The target is a VOC domain-containing protein.

Target sequence: MARRKSVRKPARKAAKKGTKKAAKKTAKKAVKKRSARRPPARAKAASRKPAPPKVRPGLITHTELASSDPPATRNWCERVLGWKFGEPMPTPGGPYHMWRFDNATGGGIRANNPPEAPGSVPYCEVTDIQATFSRALQAGAAEMMRPEPLPGGMGWIAIVAAPGGVTIGFWAPR

Starting binder sequence: MFEEFADMMLELQKELKKTDDPEKVFDKFIKEMDEEYEKQMKKIKKNGLDDDDEFEFKQIFLSIFIAVKRYRSLLKQ

Computed backbone of the complex, before any changes:
């Protein structure tokens, strides 16, 4: 439970020019999610109906950073890489600090869970989760988590330990 | 949307502390996430959903689901 809310409360832009959402109220101190994005208005792009999740095969689009000190890791990534973090999600394993880029990639920083050592877990997009998972095992990976659906139809995930003890995750729309 | 899911995660933590059947609590939580997503999607469809909003949902759900699954696995050890 983080009693001290020290987000960036730091600085920043957006989106559109004159959109009407008159409710910038929660941004009381010098502006919150700024500089990150909305600041100014975001023109509503030629709006499309929500599409099914798209796949970029082979691309790592989410990375977990398992850290022995997540706030220190987050602050370092902010200072050195310029990463921007939203408010952390409270989870039973502690706050989860998420970052995101405009190319639909990102990740989260969480505490490592001993015996898990600090490290990273990349999640690669694949076209077919079952086929990929089966191929991974046939090629010598060990199962860590069988394919599981995400809520809301947001796809499927699986996790293996690749040869050499490297944890690799997969995400697929089906 | 973030606030609703964050509140659900806080409630999950409270329920896990007082239960003697954590698997039942996790199963209920996952069902509640599906329901809340559908509610949020109905609100968003009324205003239009763009690709950035869709990725934000994907990221939120992936991050929460992975964290919950890893924690759930630790409780079984």
């Amino acid at each position: 439970m983080a009693r001290r809310k020290s987000v960036r409360k730091p600085a920043r832009k957006a989106a559109k020019k004159g959109t009407k959402k008159a409710a910038k109220k929660t941004a009381k101190k010098a502006v919150k999610k700024r500089s990150a994005r909305r600041p100014p208005a975001r023109a509503k792009a030629a709006s499309r109906k929500p599409a099914p999740p798209k796949v970029r095969p082979g691309l790592i689009t989410h990375t977990e950073l398992a850290s022995s000190d997540p706030p220190a890791t987050r602050n370092w990534c902010e200072r050195v890489l310029g990463w921007k973090f939203g408010e952390p999600m409270p989870t039973p394993g502690g706050p989860y600090h998420m970052w995101r880029f405009d190319n639909a990639t990102g990740g989260g920083i969480r505490a490592n869970n001993p015996p898990e050592a600090p490290g990273s877990v990349p999640y690669c997009e694949v076209t077919d989760i079952q086929a990929t998972f089966s191929r991974a095992l046939q090629a010598g990976a060990a199962e860590m988590m069988r394919p599981e659906p995400l809520p809301g139809g947001m796809g499927w995930i699986a996790i293996v330990a690749a040869p050499g003890g490297v944890t690799i995750g997969f995400w697929a729309p089906r | 949307m973030f606030e609703e899911f964050a509140d659900m995660m806080l409630e999950l933590q409270k329920e896990l502390k007082k239960t003697d059947d954590p698997e039942k609590v996790f199963d209920k939580f996952i069902k509640e996430m599906d329901e809340e997503y559908e509610k949020q999607m109905k609100k968003i469809k009324k205003n239009g959903l763009d690709d950035d909003d869709e990725f934000e949902f994907k990221q939120i759900f992936l991050s929460i689901f992975i964290a919950v699954k890893r924690y759930r696995s630790l409780l079984k050890q």

All structures and binding changes here come from a prediction model's assessment of each variant's interface, and none is measured.

## Trial 1: positions 2, 6 and 59

The binder takes alanine in place of Phe2, leucine in place of Ala6 and methionine in place of Gln59, and predicted affinity falls sharply. In helix 1, Ala2 only grazes the target loop Glu87–Met89 that phenylalanine covered, while Leu6 touches Met89 as well as Pro90. In helix 3, Met59 loses a hydrogen bond to the target's Trp99 backbone. The binder also shifts, and no single substitution can be blamed. The starting design remains the template.

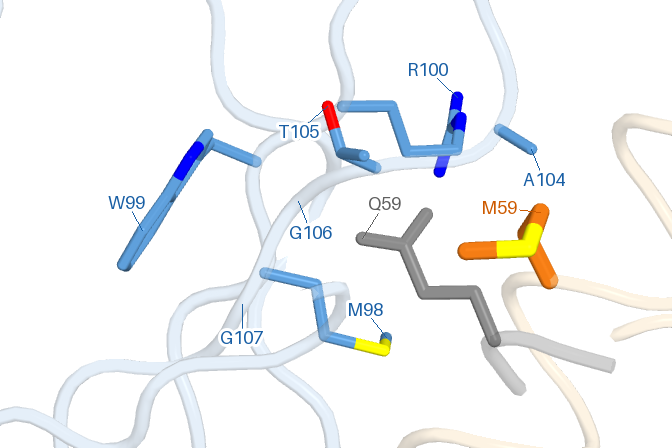
Methionine in place of Gln59 near target Met98, Trp99 and Arg100, with the old side chain gray, the new one orange and the target's residues blue. Throughout, dashed lines are the polar contacts of just the one model drawn; a bond that most other predictions lack is treated as absent in the text.

## Trial 2: position 33

With glutamine in place of Met33, the modelled interaction gets stronger. This helix 2 residue now only brushes the target's Pro151, but the binder resettles, bringing its Ile60 against target Met98 and its Leu62 against Met154 and Trp171. The benefit may come from this new seating of helix 3. Gln33 is carried forward.

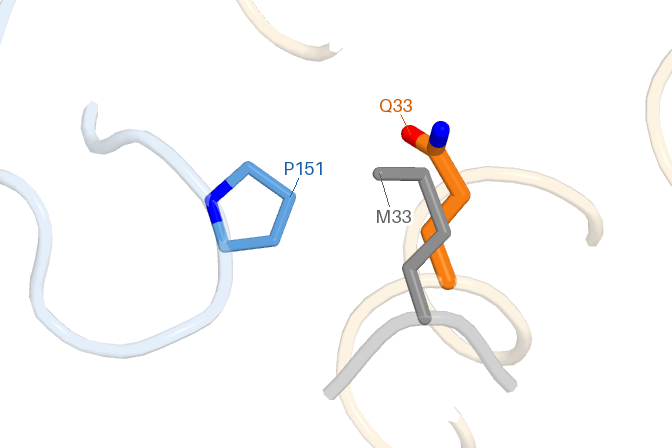
Glutamine in place of Met33, with target Pro151.

## Trial 3: position 6

Leucine in place of Ala6, this time alone, is predicted to be very damaging. Both side chains meet the target's Pro90, but the binder's Phe2 and Met9 now lose target Met89. The extra bulk probably props helix 1 away from the loop, and could explain much of the loss in trial 1. Ala6 stays.

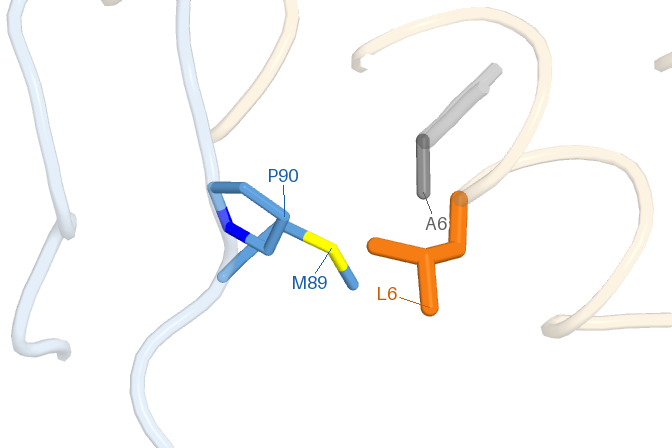
Leucine in place of Ala6, beside target Met89 and Pro90.

## Trial 4: position 59

A variant with lysine in place of Gln59 ranks lower. Glutamine lay against the target's Arg100, whereas lysine turns to Ala104 and hydrogen-bonds to its backbone. A positive charge may be unwelcome so near the arginine, even though the binder's Glu56 gains a salt bridge to it. The template is unchanged.

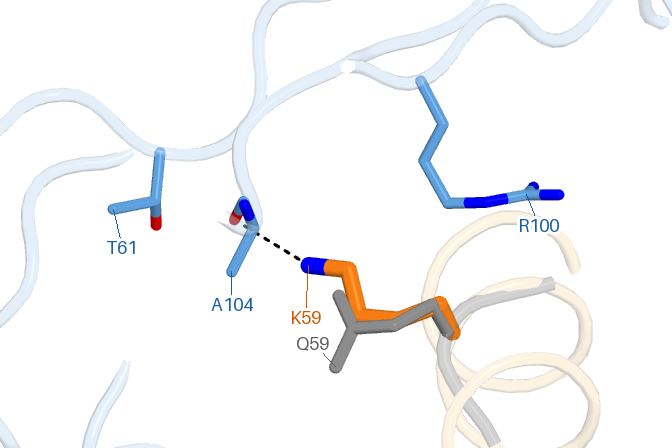
Lysine in place of Gln59 near target Arg100 and Ala104, with the old binder laid onto the new pose.

## Trial 5: positions 63, 64 and 66

Helix 3 receives threonine in place of Ser63, valine in place of Ile64 and glutamine in place of Ile66. The result is much less likely to bind, by the model. Thr63 loses serine's hydrogen bond to target Arg100, and the shorter Val64 no longer reaches Met98. Gln66 trades the target's His62, Tyr123 and Leu150 for Ile157. A polar amide plausibly suits that largely hydrophobic patch poorly, though its effect is not isolated. None is kept.

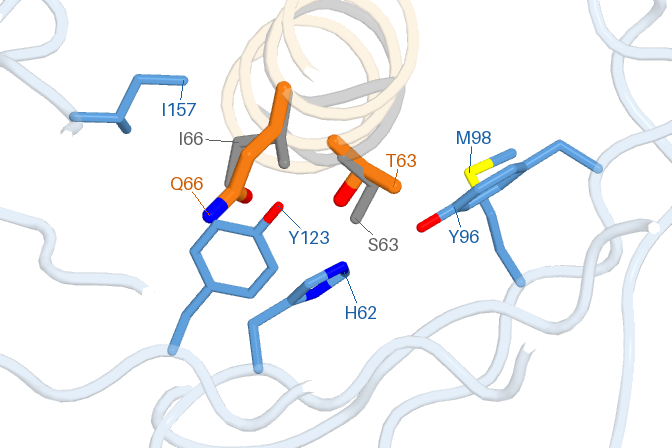
Glutamine in place of Ile66 and threonine in place of Ser63 near target His62, Met98, Tyr123 and Ile157, with the old binder laid onto the new pose.

## Trial 6: position 67

Predicted affinity rises with tyrosine in place of Ala67. From helix 3, alanine touched only the target's Tyr96. Tyrosine also lies against Thr91 and Arg110, and hydrogen-bonds to Thr91 and the Gly93 backbone. The ring seems to fill spare room while its hydroxyl finds partners in the target loop. Tyr67 joins the template.

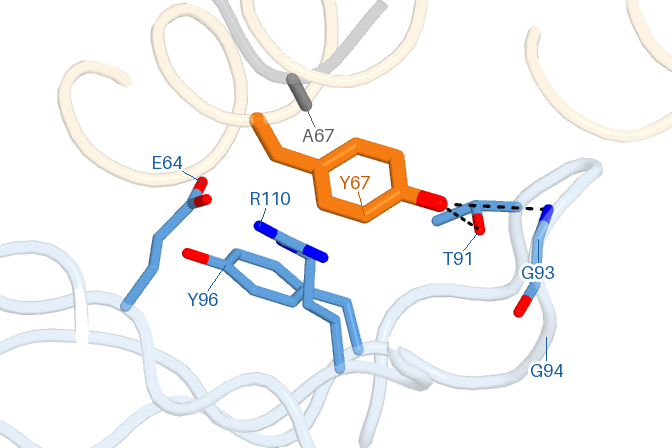
Tyrosine in place of Ala67, among target Thr91, Gly93, Tyr96 and Arg110.

## Trial 7: positions 9, 50 and 59

Valine in place of Met9, leucine in place of Asp50 and tryptophan in place of Gln59 together make the modelled interaction far weaker. Methionine stretched from helix 1 across target Met89, Pro90 and Thr91, but valine reaches only Thr91. Trp59 gives up hydrogen bonds to target Arg100 for one to the Trp99 backbone. Position 50, in a binder loop, has no lasting target contact either way. The lost reach at position 9 is one plausible cause, and all three are discarded.

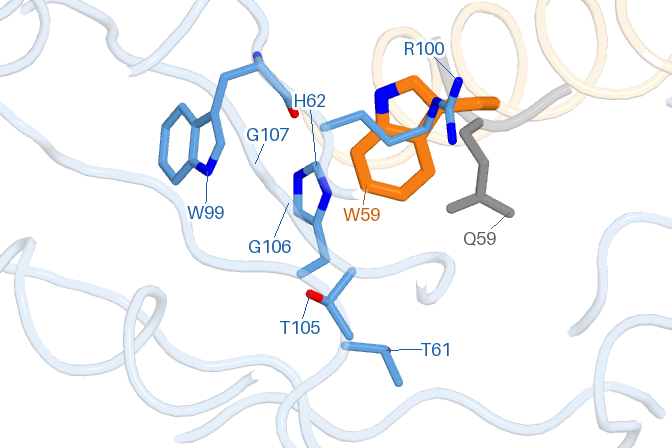
Tryptophan in place of Gln59, near target Trp99, Arg100, Thr105 and Gly106.

## Trial 8: position 65

Methionine in place of Phe65 is predicted to be advantageous. This helix 3 position keeps the target's Pro151 and lets go of Met154. Elsewhere, binder Gln33 closes on Pro151, and Phe2 and Phe5 pick up target Pro88 and Met89 respectively. A flexible chain may let the helices settle better than a rigid ring does. The template now includes Met65.

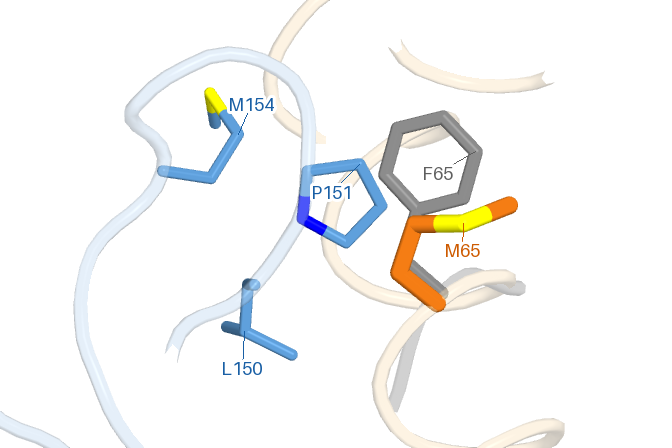
Methionine in place of Phe65, with target Leu150, Pro151 and Met154.

## Trial 9: position 61

With isoleucine in place of Phe61, the design ranks lower. The ring, on helix 3, spanned the target's Pro151 and Met154, while isoleucine retains only Met154. The binder moves, and helix 1 loses contacts along target Pro88–Pro90. A broad, flat side chain here may help set the binder's position. Phe61 is retained.

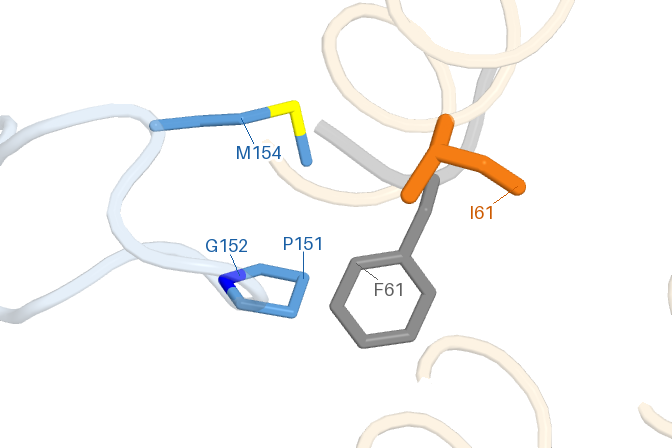
Isoleucine in place of Phe61, near target Pro151 and Met154.

## Trial 10: position 13

Leucine in place of Gln13 leaves predicted affinity about level. Either residue rests against the target's Pro92 from helix 1, which suggests that this contact depends little on the amide. The template keeps glutamine.

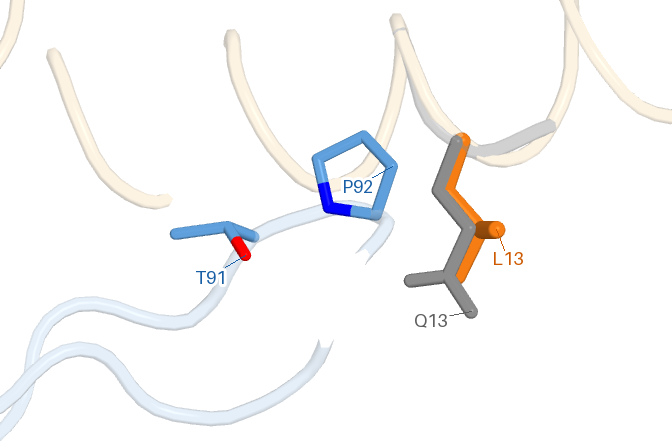
Leucine in place of Gln13, beside target Thr91 and Pro92.

## Trial 11: position 9

The modelled interaction gets much weaker with serine in place of Met9. Serine hydrogen-bonds to the target's Pro90 backbone, but methionine's nonpolar cover of Met89–Thr91 is gone and the binder shifts. The new bond apparently cannot replace that buried surface, which fits the result with valine in trial 7. Met9 stays.

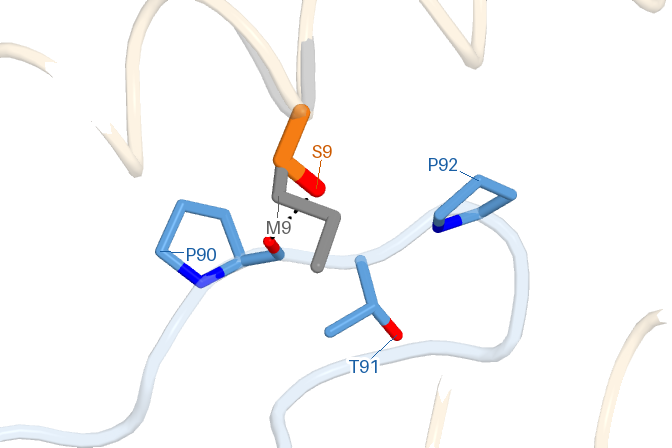
Serine in place of Met9 along target Pro90–Pro92, with the old binder laid onto the new pose.

## Trial 12: positions 33, 61 and 71

Combining serine in place of Gln33, tryptophan in place of Phe61 and arginine in place of Tyr71 lowers predicted affinity steeply. Ser33 falls short of the target's Pro151, while Trp61 keeps both Pro151 and Met154. On helix 3, Arg71 abandons target Pro92 and Gly93 and only skims Asn113. Losing a ring against proline could be costly, but the effects cannot be separated. The template stands.

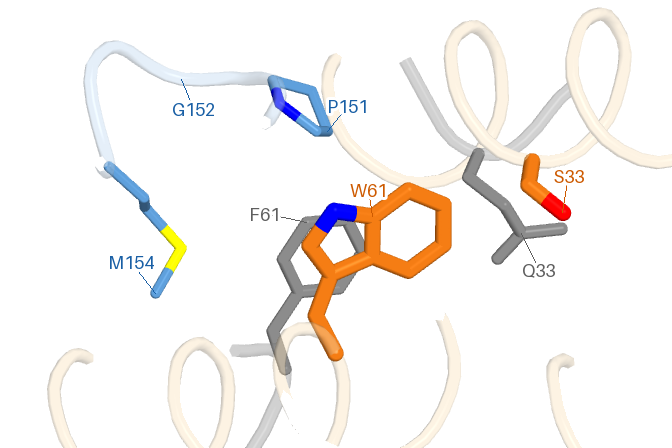
Tryptophan in place of Phe61 and serine in place of Gln33, near target Pro151 and Met154.

## Trial 13: positions 9, 66 and 73

With leucine in place of Met9, methionine in place of Ile66 and phenylalanine in place of Ser73, the binder is less likely to bind, by the model. Met66 adds the target's Leu150 and Ile157, and Phe73, late in helix 3, lies on Met144 and Met145, which serine hardly reached. Leu9, however, keeps Met89 and loses Pro90 and Thr91. That echoes the other replacements of Met9, though it does not prove the cause. None is adopted.

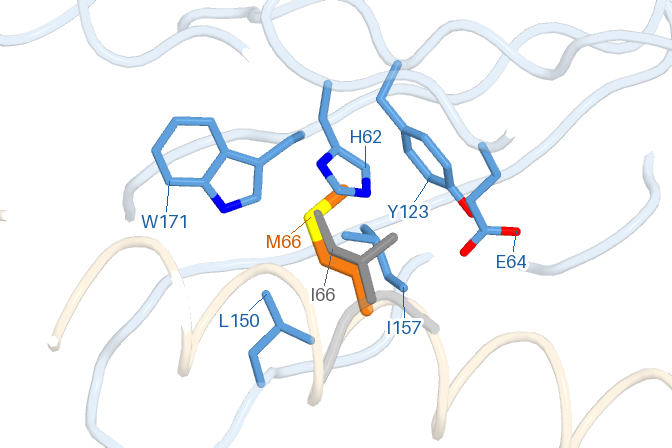
Methionine in place of Ile66, among target His62, Tyr123, Leu150 and Ile157.

## Trial 14: position 59

On its own, methionine in place of Gln59 is predicted to be tolerated, with no clear gain. It stays against the target's Arg100 and adds Ala104 as the binder moves. An uncharged chain of similar size seems sufficient, supporting the idea that lysine's charge was the trouble in trial 4. Gln59 remains.

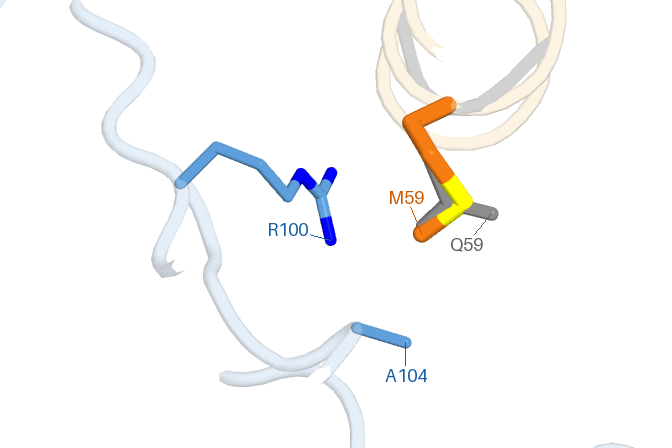
Methionine in place of Gln59, beside target Arg100 and Ala104.

## Trial 15: position 52

Glycine in place of Asp52 ranks about the same as the template. Near the start of helix 3, aspartate formed a salt bridge with the target's Lys21, and glycine has no steady partner. This pairing with a lysine-rich stretch appears to contribute little. The substitution is not carried forward.

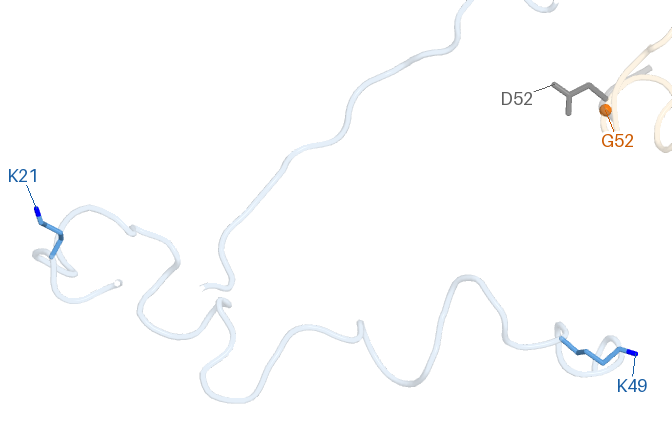
Glycine in place of Asp52, with target Lys21 and Lys49.

## Trial 16: position 5

The modelled interaction hardly changes with isoleucine in place of Phe5. Both residues touch the target's Met89 from helix 1, so a nonpolar side chain seems enough, with or without a ring. The template keeps Phe5.

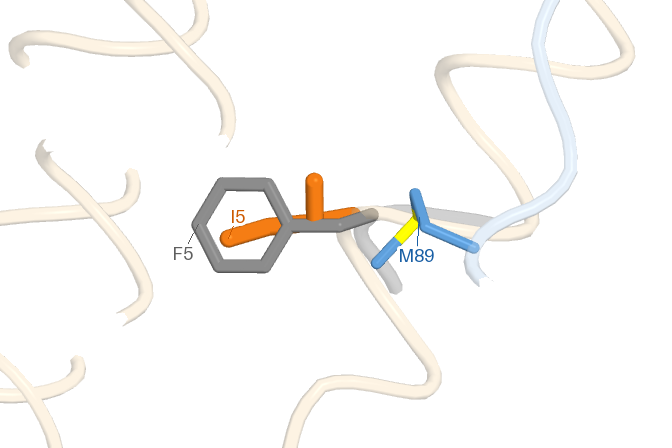
Isoleucine in place of Phe5, next to target Met89.

## Trial 17: position 65

Predicted affinity falls with leucine in place of Met65. Leucine touches more of the target, adding Leu150 and Met154 to Pro151. Yet the binder shifts, its Met9 leaves target Pro90, and its Ser63 moves a hydrogen bond from target Tyr96 to Arg100. Like the original phenylalanine, branched leucine may be less accommodating here than methionine, which is retained.

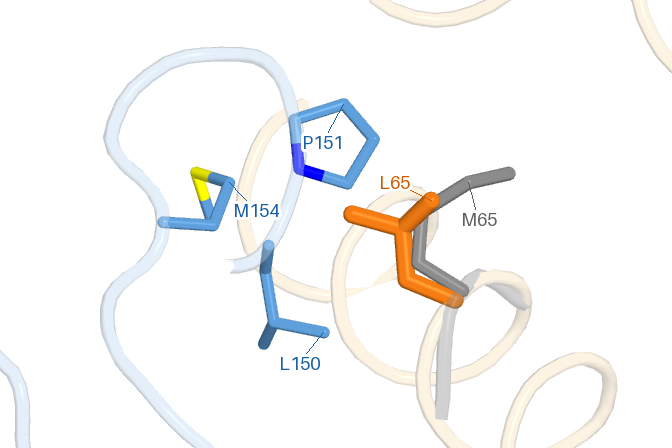
Leucine in place of Met65, with target Leu150, Pro151 and Met154.

## Trial 18: positions 30, 37 and 73

The binder takes phenylalanine in place of Ile30, phenylalanine in place of Tyr37 and tryptophan in place of Ser73, and the modelled interaction gets stronger. The helix 2 residues keep their target partners, Pro151 for Phe30, and Gly152 and Met154 for Phe37. Trp73 covers target Met144 and Met145 and hydrogen-bonds to the Met144 backbone, which Phe73 did not do in trial 13. The binder also shifts, and its Arg70 gains a hydrogen bond to target Asn113. Trp73 shows the clearest local change, but credit belongs to the set, and all three are kept.

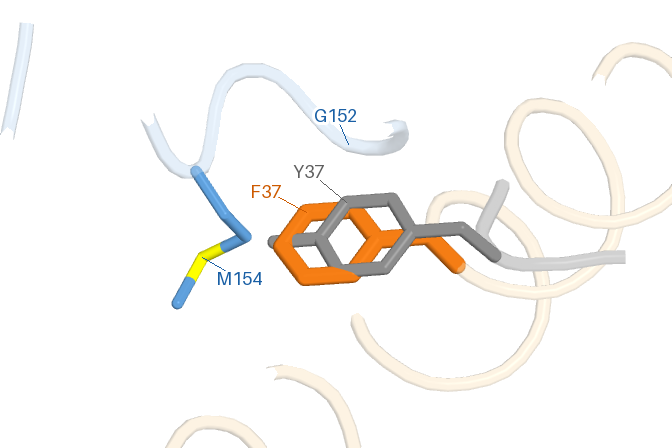
Phenylalanine in place of Tyr37, near target Gly152 and Met154.

## The final design and what the target favors

The best design overall comes from trial 18. It carries Phe30, Gln33, Phe37, Met65, Tyr67 and Trp73, ranks far higher than the start, and has a confidently predicted interface.

Final binder sequence: MFEEFADMMLELQKELKKTDDPEKVFDKFFKEQDEEFEKQMKKIKKNGLDDDDEFEFKQIFLSIMIYVKRYRWLLKQ

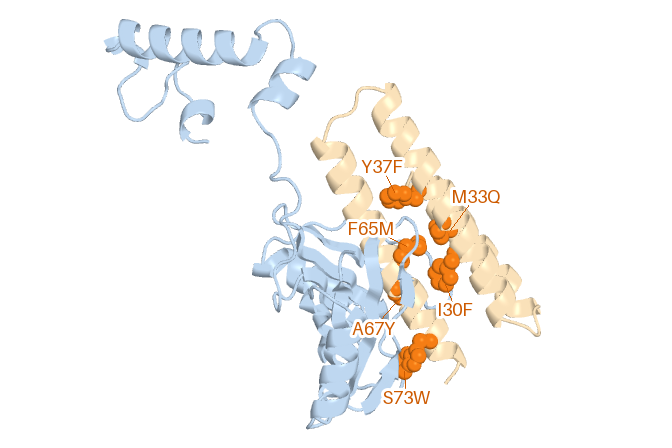
The whole final complex, with the target pale blue, the binder pale orange and the side chains that differ from the start as orange spheres.

Along the target's Glu87–Gly93 loop, the predictions favor a close-lying helix 1, with a small residue at binder position 6 and a long, unbranched methionine at 9. Positions 5 and 13 are more permissive. From helix 3, tyrosine at 67 supplies both an aromatic face and hydrogen bonds to this loop, and Tyr71 rests against it.

Around the target's Pro151 and Met154, they favor phenylalanine at binder position 61, flexible methionine at 65 and glutamine at 33. Support for Phe30, Phe37 and Trp73 comes only from their combination. Binder Ile64 and Ile66 provide hydrophobic contact with the target's strands, while Glu56, Lys69, Arg70 and Arg72 form salt bridges, though none of these is tested alone.

The predictions argue against bulk at binder position 6, shorter side chains at 9, branched aliphatic residues at 61 or 65, and a positive charge at 59 beside the target's Arg100. They appear to reward side chains that let the binder sit well against both target loops at once, more than those that simply add local contacts.